The binder covered a surface of the probable phenolic acid decarboxylase from Vibrio cholerae serotype O1 made up of an exposed β-strand edge, a neighbouring tyrosine, and a short helix with its following loop.

Target sequence: MRFERNDLSGFLGKSFIYNYDQGWRYELYVKNATTIDYRVHSGIVGGRWVKDQTVHISRVGAAIYRVSWAEPTGTSVALTLNLEDYVVHGAIYFPRWIVDEPEKIACYQNDHLPLMEAYRDAGPIYPTHVIDSFATLIYMRDCGLNNEQVINCPPSELAEDYPFCLADKNLLPA

Starting 64-residue minibinder: DDDDDGRIRVVRLRDENGRIVAVFVFAPDDDDDDDDEDDEEYELFRRRLDRFARRNGLSVERLR

Structure prediction before any mutation:
């Protein structure tokens, strides 16, 4: 069966939570065709959250999407999400300075962009640390486009039973 | 008990018009051979899922 490569309607506006095989929990919101927000609940950079990250999105199967981006920190990420089989594959290329001191980016990046760029420029970048791992997609919800309420706080402020505690906030008028 | 079966269970939640609004996936921890812990994890998942469905006025499409 063919699919229209330009039809991203099955992906845009959705929020996802996925657990890497290592036990790390990540959260992704596809805010629109060029932008994501994300929140790292646990892992090497647990506590990190980011809004308005520019990305490239490609549909590579009927229910399979790639999202890739380069960060102000120098990290490069490529995710493949299979929404039919509930599988995520993540390729994350961390510069060395992050691996050495991950707490430096375990924050709300948007308040610290010049600092992130300064750390990136100071290095060291090499040798990079590569995460190349599968995750299970454990939660998916259509939250609508450009919804600033989906990711609006650090992971430390989330309830223990997140995301089960959520109401349908995307239906509330702005 | 089952070696190859419902390691993942997919639950789709629908609104009154039948539209899927959310999907939850239960994936038990397979590095633990204690079946009692898997049962407790699934029961917690079920309780939380039922609460989520009630809170949002959604119906649950049950897997077997």
């Amino acid at each position: 069966m063919r699919f229209e490569r330009n039809d991203l309607s099955g992906f845009l506006g959705k929020s996802f939570i996925y657990n890497y095989d290592q036990g790390w929990r990540y959260e992704l919101y596809v805010k629109n065709a060029t932008t994501i927000d994300y929140r790292v609940h646990s892992g090497i950079v647990g506590g990190r959250w980011v809004k308005d990250q520019t990305v490239h999105i490609s549909r590579v199967g009927a229910a399979i999407y790639r999202v890739s981006w380069a960060e102000p920190t120098g990290t490069s990420v490529a995710l493949t999400l299979n929404l039919e089989d509930y599988v995520v594959h993540g390729a994350i290329y961390f510069p060395r300075w992050i691996v050495d001191e991950p707490e430096k980016i375990a924050c709300y990046q948007n308040d610290h962009l010049p600092l992130m760029e300064a750390y990136r420029d100071a290095g060291p970048i090499y040798p990079t640390h590569v995460i190349d791992s599968f995750a299970t997609l454990i939660y998916m919800r259509d939250c609508g486009l450009n919804n600033e309420q989906v990711i609006n706080c650090p992971p430390s402020e989330l309830a223990e039973d997140y995301p089960f505690c959520l109401a349908d906030k995307n239906l509330l008028p702005a | 008990d089952d070696d190859d079966d419902g390691r993942i269970r997919v639950v789709r939640l629908r609104d009154e018009n039948g539209r899927i609004v959310a999907v939850f996936v239960f994936a038990p921890d397979d590095d633990d051979d204690d079946d009692d812990e898997d049962d407790e994890e699934y029961e917690l998942f079920r309780r939380r899922l039922d609460r989520f469905a009630r809170r949002n006025g959604l119906s649950v499409e049950r897997l077997r």

The binder's second strand paired with target Ile138, Met140 and Asp142, while its helix lay over target Phe164 and the loop beyond. All structures and binding effects were computed, and none was tested experimentally. Each candidate was made from, and compared with, the best design so far, termed the reference.

## Candidate 1: F45I

F45I replaced a binder helix phenylalanine that rested on target Phe164. In the calculations, it appeared to compromise binding severely, and no reliable binding arrangement emerged. The smaller, branched isoleucine probably could not reproduce the contact between the two rings.

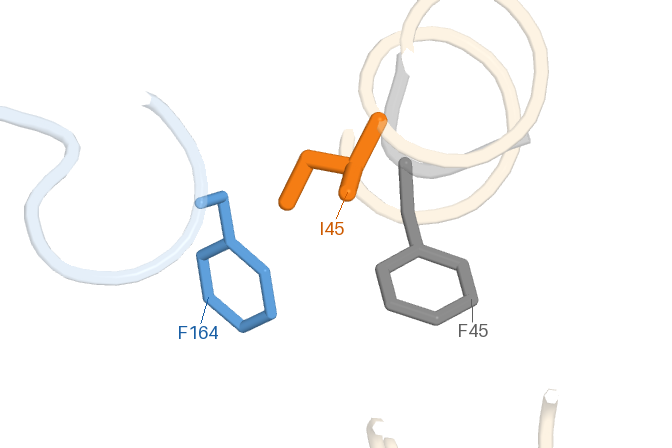
F45I beside target Phe164, with the old side chain gray, the new one orange and the target blue. Dashes in these pictures mark polar contacts in a single prediction; the text counts only contacts that most of the models share.

## Candidate 2: V23I+V25W+N56H

Binder Val23 and Val25 paired with the target strand and touched Tyr86, while Asn56 hydrogen-bonded to the target backbone at Leu166 and Asp168. Grafting V23I+V25W+N56H onto the reference greatly loosened its predicted grip. The complex could not be modelled with confidence. Crowding by tryptophan was plausible, but the three effects could not be separated.

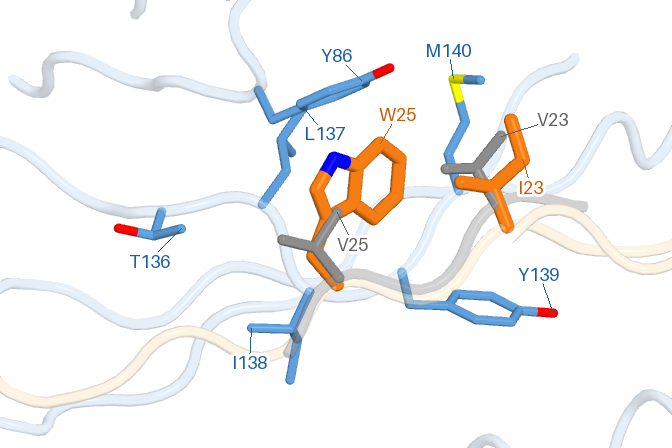
V25W and V23I near target Tyr86, Leu137, Ile138 and Met140.

## Candidate 3: V21T

Binder Val21 shared a backbone hydrogen bond with target Asp142. With V21T introduced, predicted affinity rose, and this candidate became the reference. Thr21 made the same bond, so its contacts did not explain the gain. Threonine retains the branching that suits strands, and its hydroxyl may have better matched the polar surroundings.

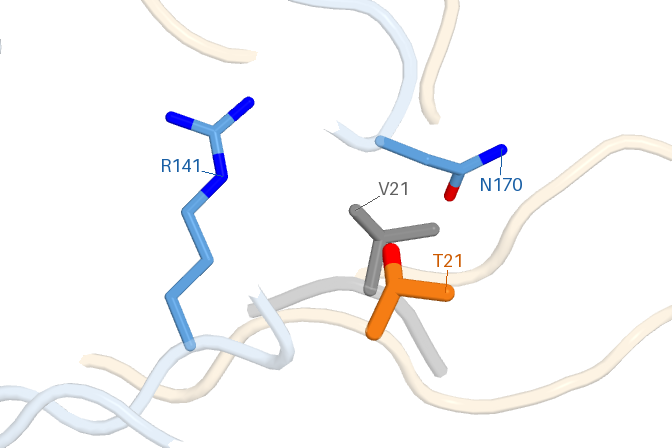
V21T with target Arg141 and Asn170.

## Candidate 4: V25I

Binder Val25 lay against target Tyr86, Leu137 and Ile138. V25I had a roughly neutral influence on modelled binding and was not retained. Isoleucine preserved those contacts and the backbone bond to Ile138, suggesting room for an extra carbon but little reward. Elsewhere, binder Arg19 formed a salt bridge with target Asp142.

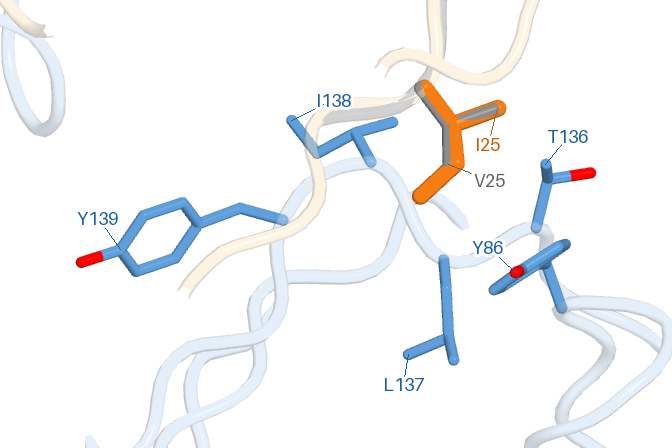
V25I among target Tyr86, Leu137 and Ile138.

## Candidate 5: T21V+V23I

Binder Thr21 bonded to the backbone of target Asp142, and binder Val23 touched target Tyr86 and Met140. Checked in silico, T21V+V23I looked like a downgrade. Val21 lost the backbone bond, while Ile23 held Met140 but no longer Tyr86. Undoing the earlier threonine edit probably contributed.

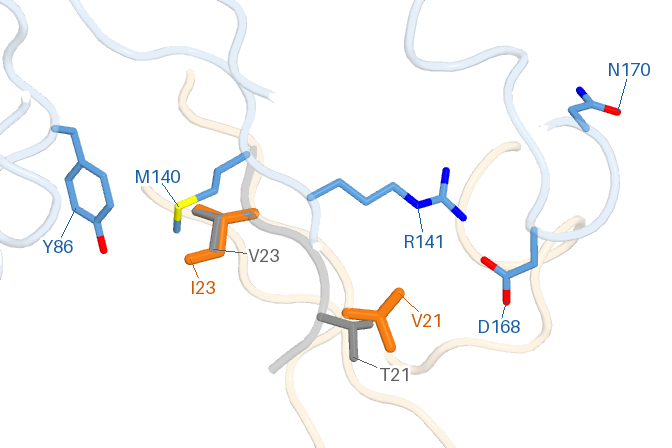
T21V+V23I with target Tyr86, Met140, Arg141 and Asp168.

## Candidate 6: V23I

V23I alone enlarged the binder valine beside target Tyr86 and Met140. On balance, predicted binding was essentially unaffected, and the reference stood. Ile23 kept both contacts and its backbone bond, although binder Ala22 lost touch with target Arg141. This pointed to T21V, alone or in combination, as the previous candidate's liability.

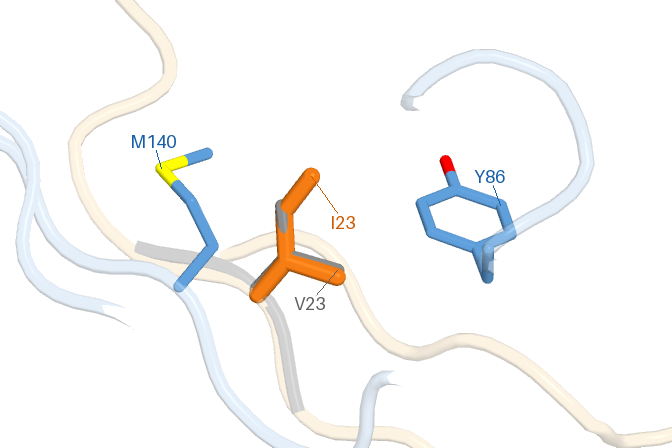
V23I beside target Tyr86 and Met140.

## Candidate 7: N56Y

In the reference, binder Asn56 hydrogen-bonded to target Arg141 and the backbone of Leu166 and Asp168. According to the models, N56Y appeared to weaken binding greatly. Tyrosine leaned on target Leu166 and Leu172 without making those bonds, and binder Arg55 lost its bond to target Cys165. The rigid ring may have been too bulky for this loop.

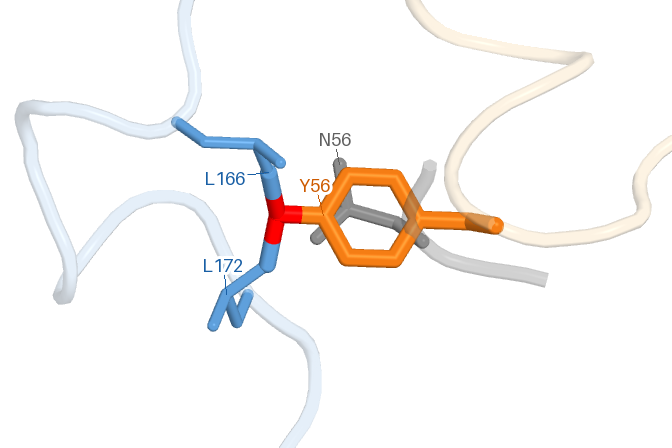
N56Y with target Leu166 and Leu172.

## Candidate 8: F24Y

Binder Phe24 sat against target Tyr139 and Phe164. Adding F24Y to the reference sharply loosened its computed grip. Tyr24 still touched both rings, but the binder shifted, separating its Val23 from target Tyr86. The added hydroxyl was probably hard to accommodate in a largely hydrophobic space.

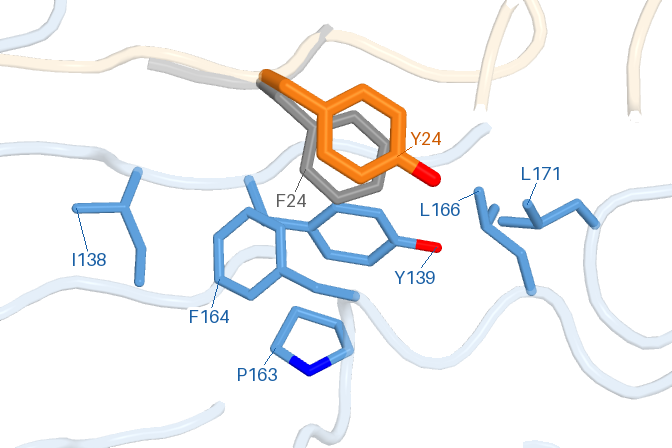
F24Y among target Tyr139, Pro163, Phe164 and Leu166.

## Candidate 9: L49V

Leu49, in the binder helix, only grazed target Phe164. With L49V in place, expected affinity rose, and the edit joined V21T in the reference. Although smaller, valine made firmer contact with Phe164, perhaps because it let the helix settle more comfortably against the ring.

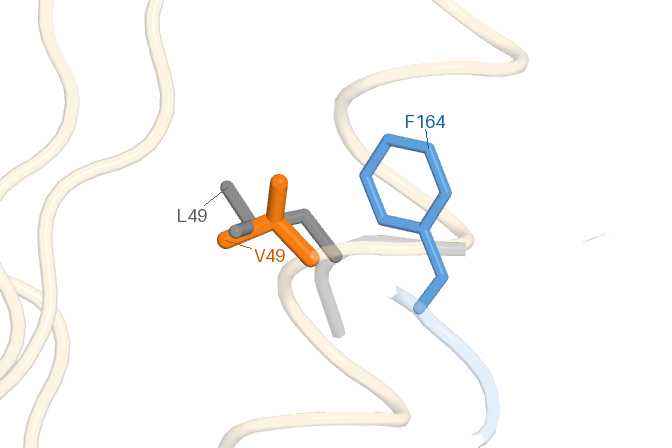
L49V beside target Phe164.

## Candidate 10: N56L+V60P

Binder Asn56 bonded to target Arg141 and the loop backbone, whereas Val60, in the binder's third strand, had no lasting target contact. N56L+V60P had little influence on predicted binding and was set aside. Leu56 exchanged hydrogen bonds for nonpolar contact with target Ala167 and Leu172, and Pro60 stayed uninvolved. That packing, with a new salt bridge from binder Arg51 to target Asp168, may have offset the loss.

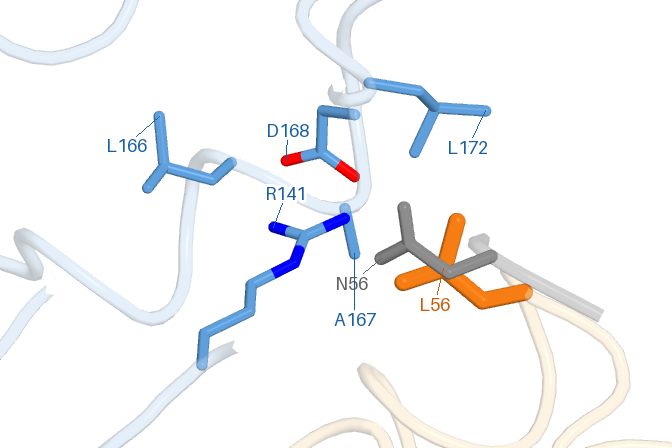
N56L near target Arg141, Ala167, Asp168 and Leu172.

## Candidate 11: N56M

N56M replaced the same loop-binding asparagine. Evaluated computationally, it looked about equal to the reference, which was kept. Methionine also touched target Ala167 and Leu172, and the binder's Arg51 salt bridge reappeared. Nonaromatic hydrophobic chains thus seemed able to compensate for the lost bonds where tyrosine could not.

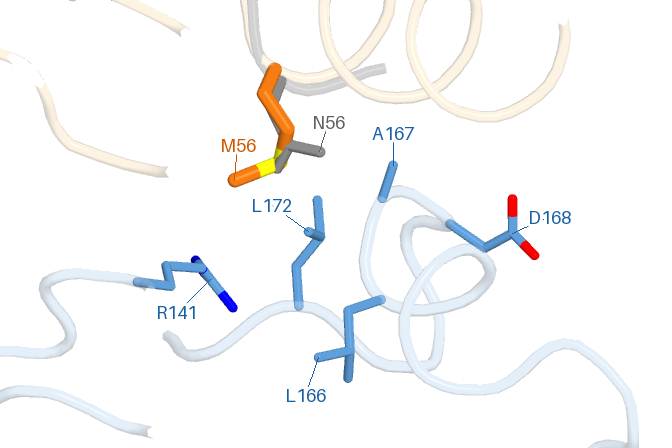
N56M near target Arg141, Ala167, Asp168 and Leu172.

## Candidate 12: R48I+R55Y

Binder Arg48 formed a salt bridge with target Glu160 and touched Asp161 and Phe164, while binder Arg55 bonded to the backbone of target Cys165. The net prediction for R48I+R55Y was much poorer binding. Ile48 met target Phe164 and Ala167, and Tyr55 met Leu172, but binder Phe45 and Val49 left Phe164. Losing both polar anchors may have displaced the helix, though neither edit was tested alone.

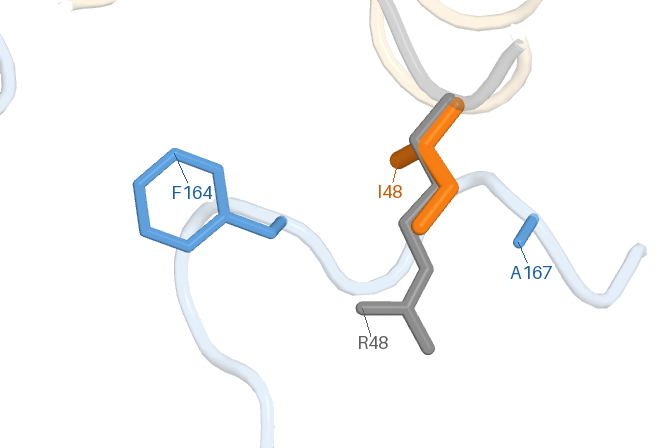
R48I with target Phe164 and Ala167.

## Candidate 13: A22W+F45L

Binder Ala22 touched target Arg141, and binder Phe45 touched target Phe164. As modelled, A22W+F45L appeared to impair binding severely, leaving no dependable picture of the complex. Loss of the Phe45 ring echoed the first candidate, but tryptophan could equally have crowded the paired strands.

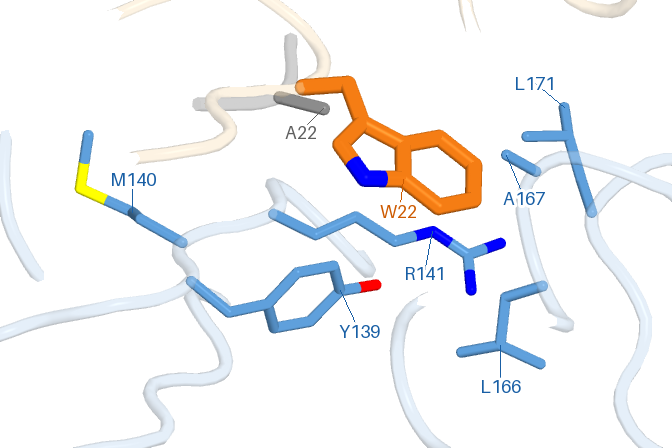
A22W near target Tyr139, Arg141 and Leu166.

## Candidate 14: D1S+V23I+A27K

In the binder, Asp1 had no stable target contact, Val23 touched target Tyr86 and Met140, and Ala27 merely brushed target Thr136. Grafting on D1S+V23I+A27K slightly improved the predicted grip, and all three edits entered the reference. Lys27 reached from its loop to form a salt bridge with target Asp21 and a hydrogen bond with Thr136, while Ser1 and Ile23 added no contacts. Lysine offered the likeliest explanation, although its effect was not isolated.

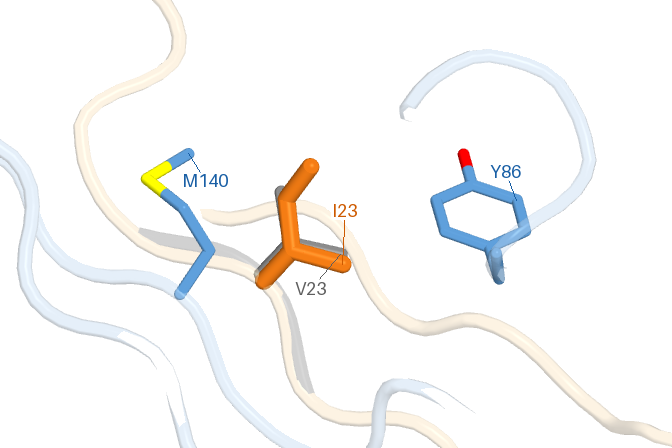
V23I with target Tyr86 and Met140.

## Candidate 15: R12L+A22D

Binder Arg12 hydrogen-bonded to target Tyr86, while binder Ala22 now scarcely reached target Met140 and Arg141. R12L+A22D slightly favored modelled binding and was adopted. Asp22 hydrogen-bonded to target Tyr139 and formed a salt bridge with Arg141, whereas Leu12 only skimmed Tyr86. Charge pairing may have outweighed the losses, which included binder Asn56's bond to Arg141 and binder Val49's contact with Phe164, but neither edit could be credited alone.

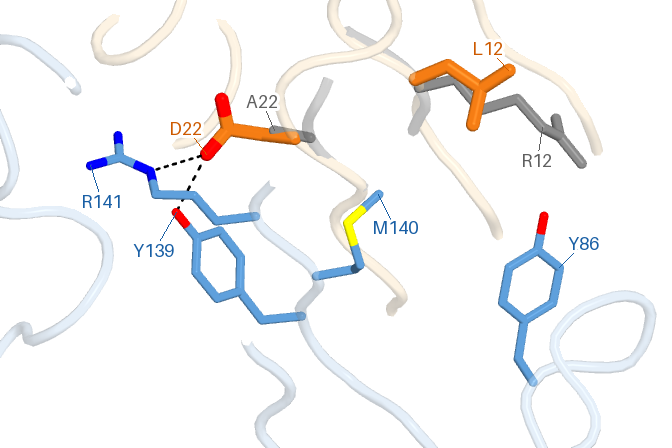
R12L+A22D with target Tyr86, Tyr139, Met140 and Arg141.

## The resulting design

The best design overall carried D1S+R12L+V21T+A22D+V23I+A27K+L49V. It was predicted to bind far better than the starting design, through a confidently modelled interface.

Final sequence: SDDDDGRIRVVLLRDENGRITDIFVFKPDDDDDDDDEDDEEYELFRRRVDRFARRNGLSVERLR

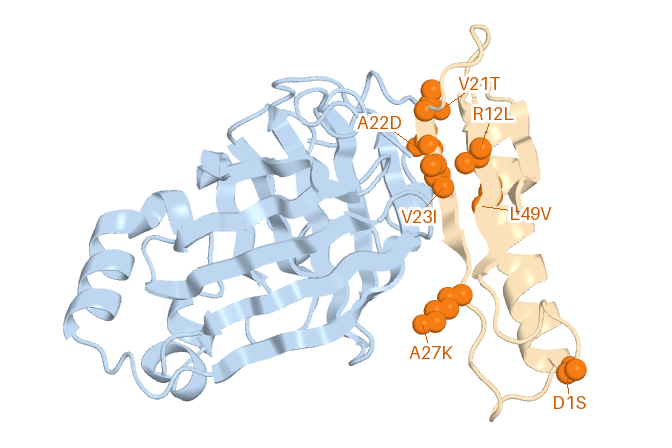
The final complex, with the target pale blue, the binder pale orange and side chains that differ from the start as orange spheres.

The predictions favored a binder strand paired with target Asp142, Met140 and Ile138 through β-branched residues: threonine at binder position 21, and valine or isoleucine at 23 and 25, which joined binder Ile8 and Val10 around target Tyr86. They also favored phenylalanine at binder position 24, which covered target Phe164 together with binder Phe52, and valine over leucine at 49. Complementary charges, with binder Asp22 facing target Arg141 and binder Lys27 facing target Asp21, accompanied smaller gains.

Along the binder helix, the models favored keeping the Arg48 and Arg55 pair, as well as Phe45, even though its direct contact was not evident in the final complex. Position 56 accepted either asparagine, bonding to the target loop's backbone, or leucine or methionine packing against the loop. The clearest changes to avoid, on these predictions, were a hydroxyl on the binder's Phe24 ring, isoleucine at 45 and tyrosine at 56. Tryptophan at binder positions 22 and 25 was also suspect, although it was tried only alongside other edits.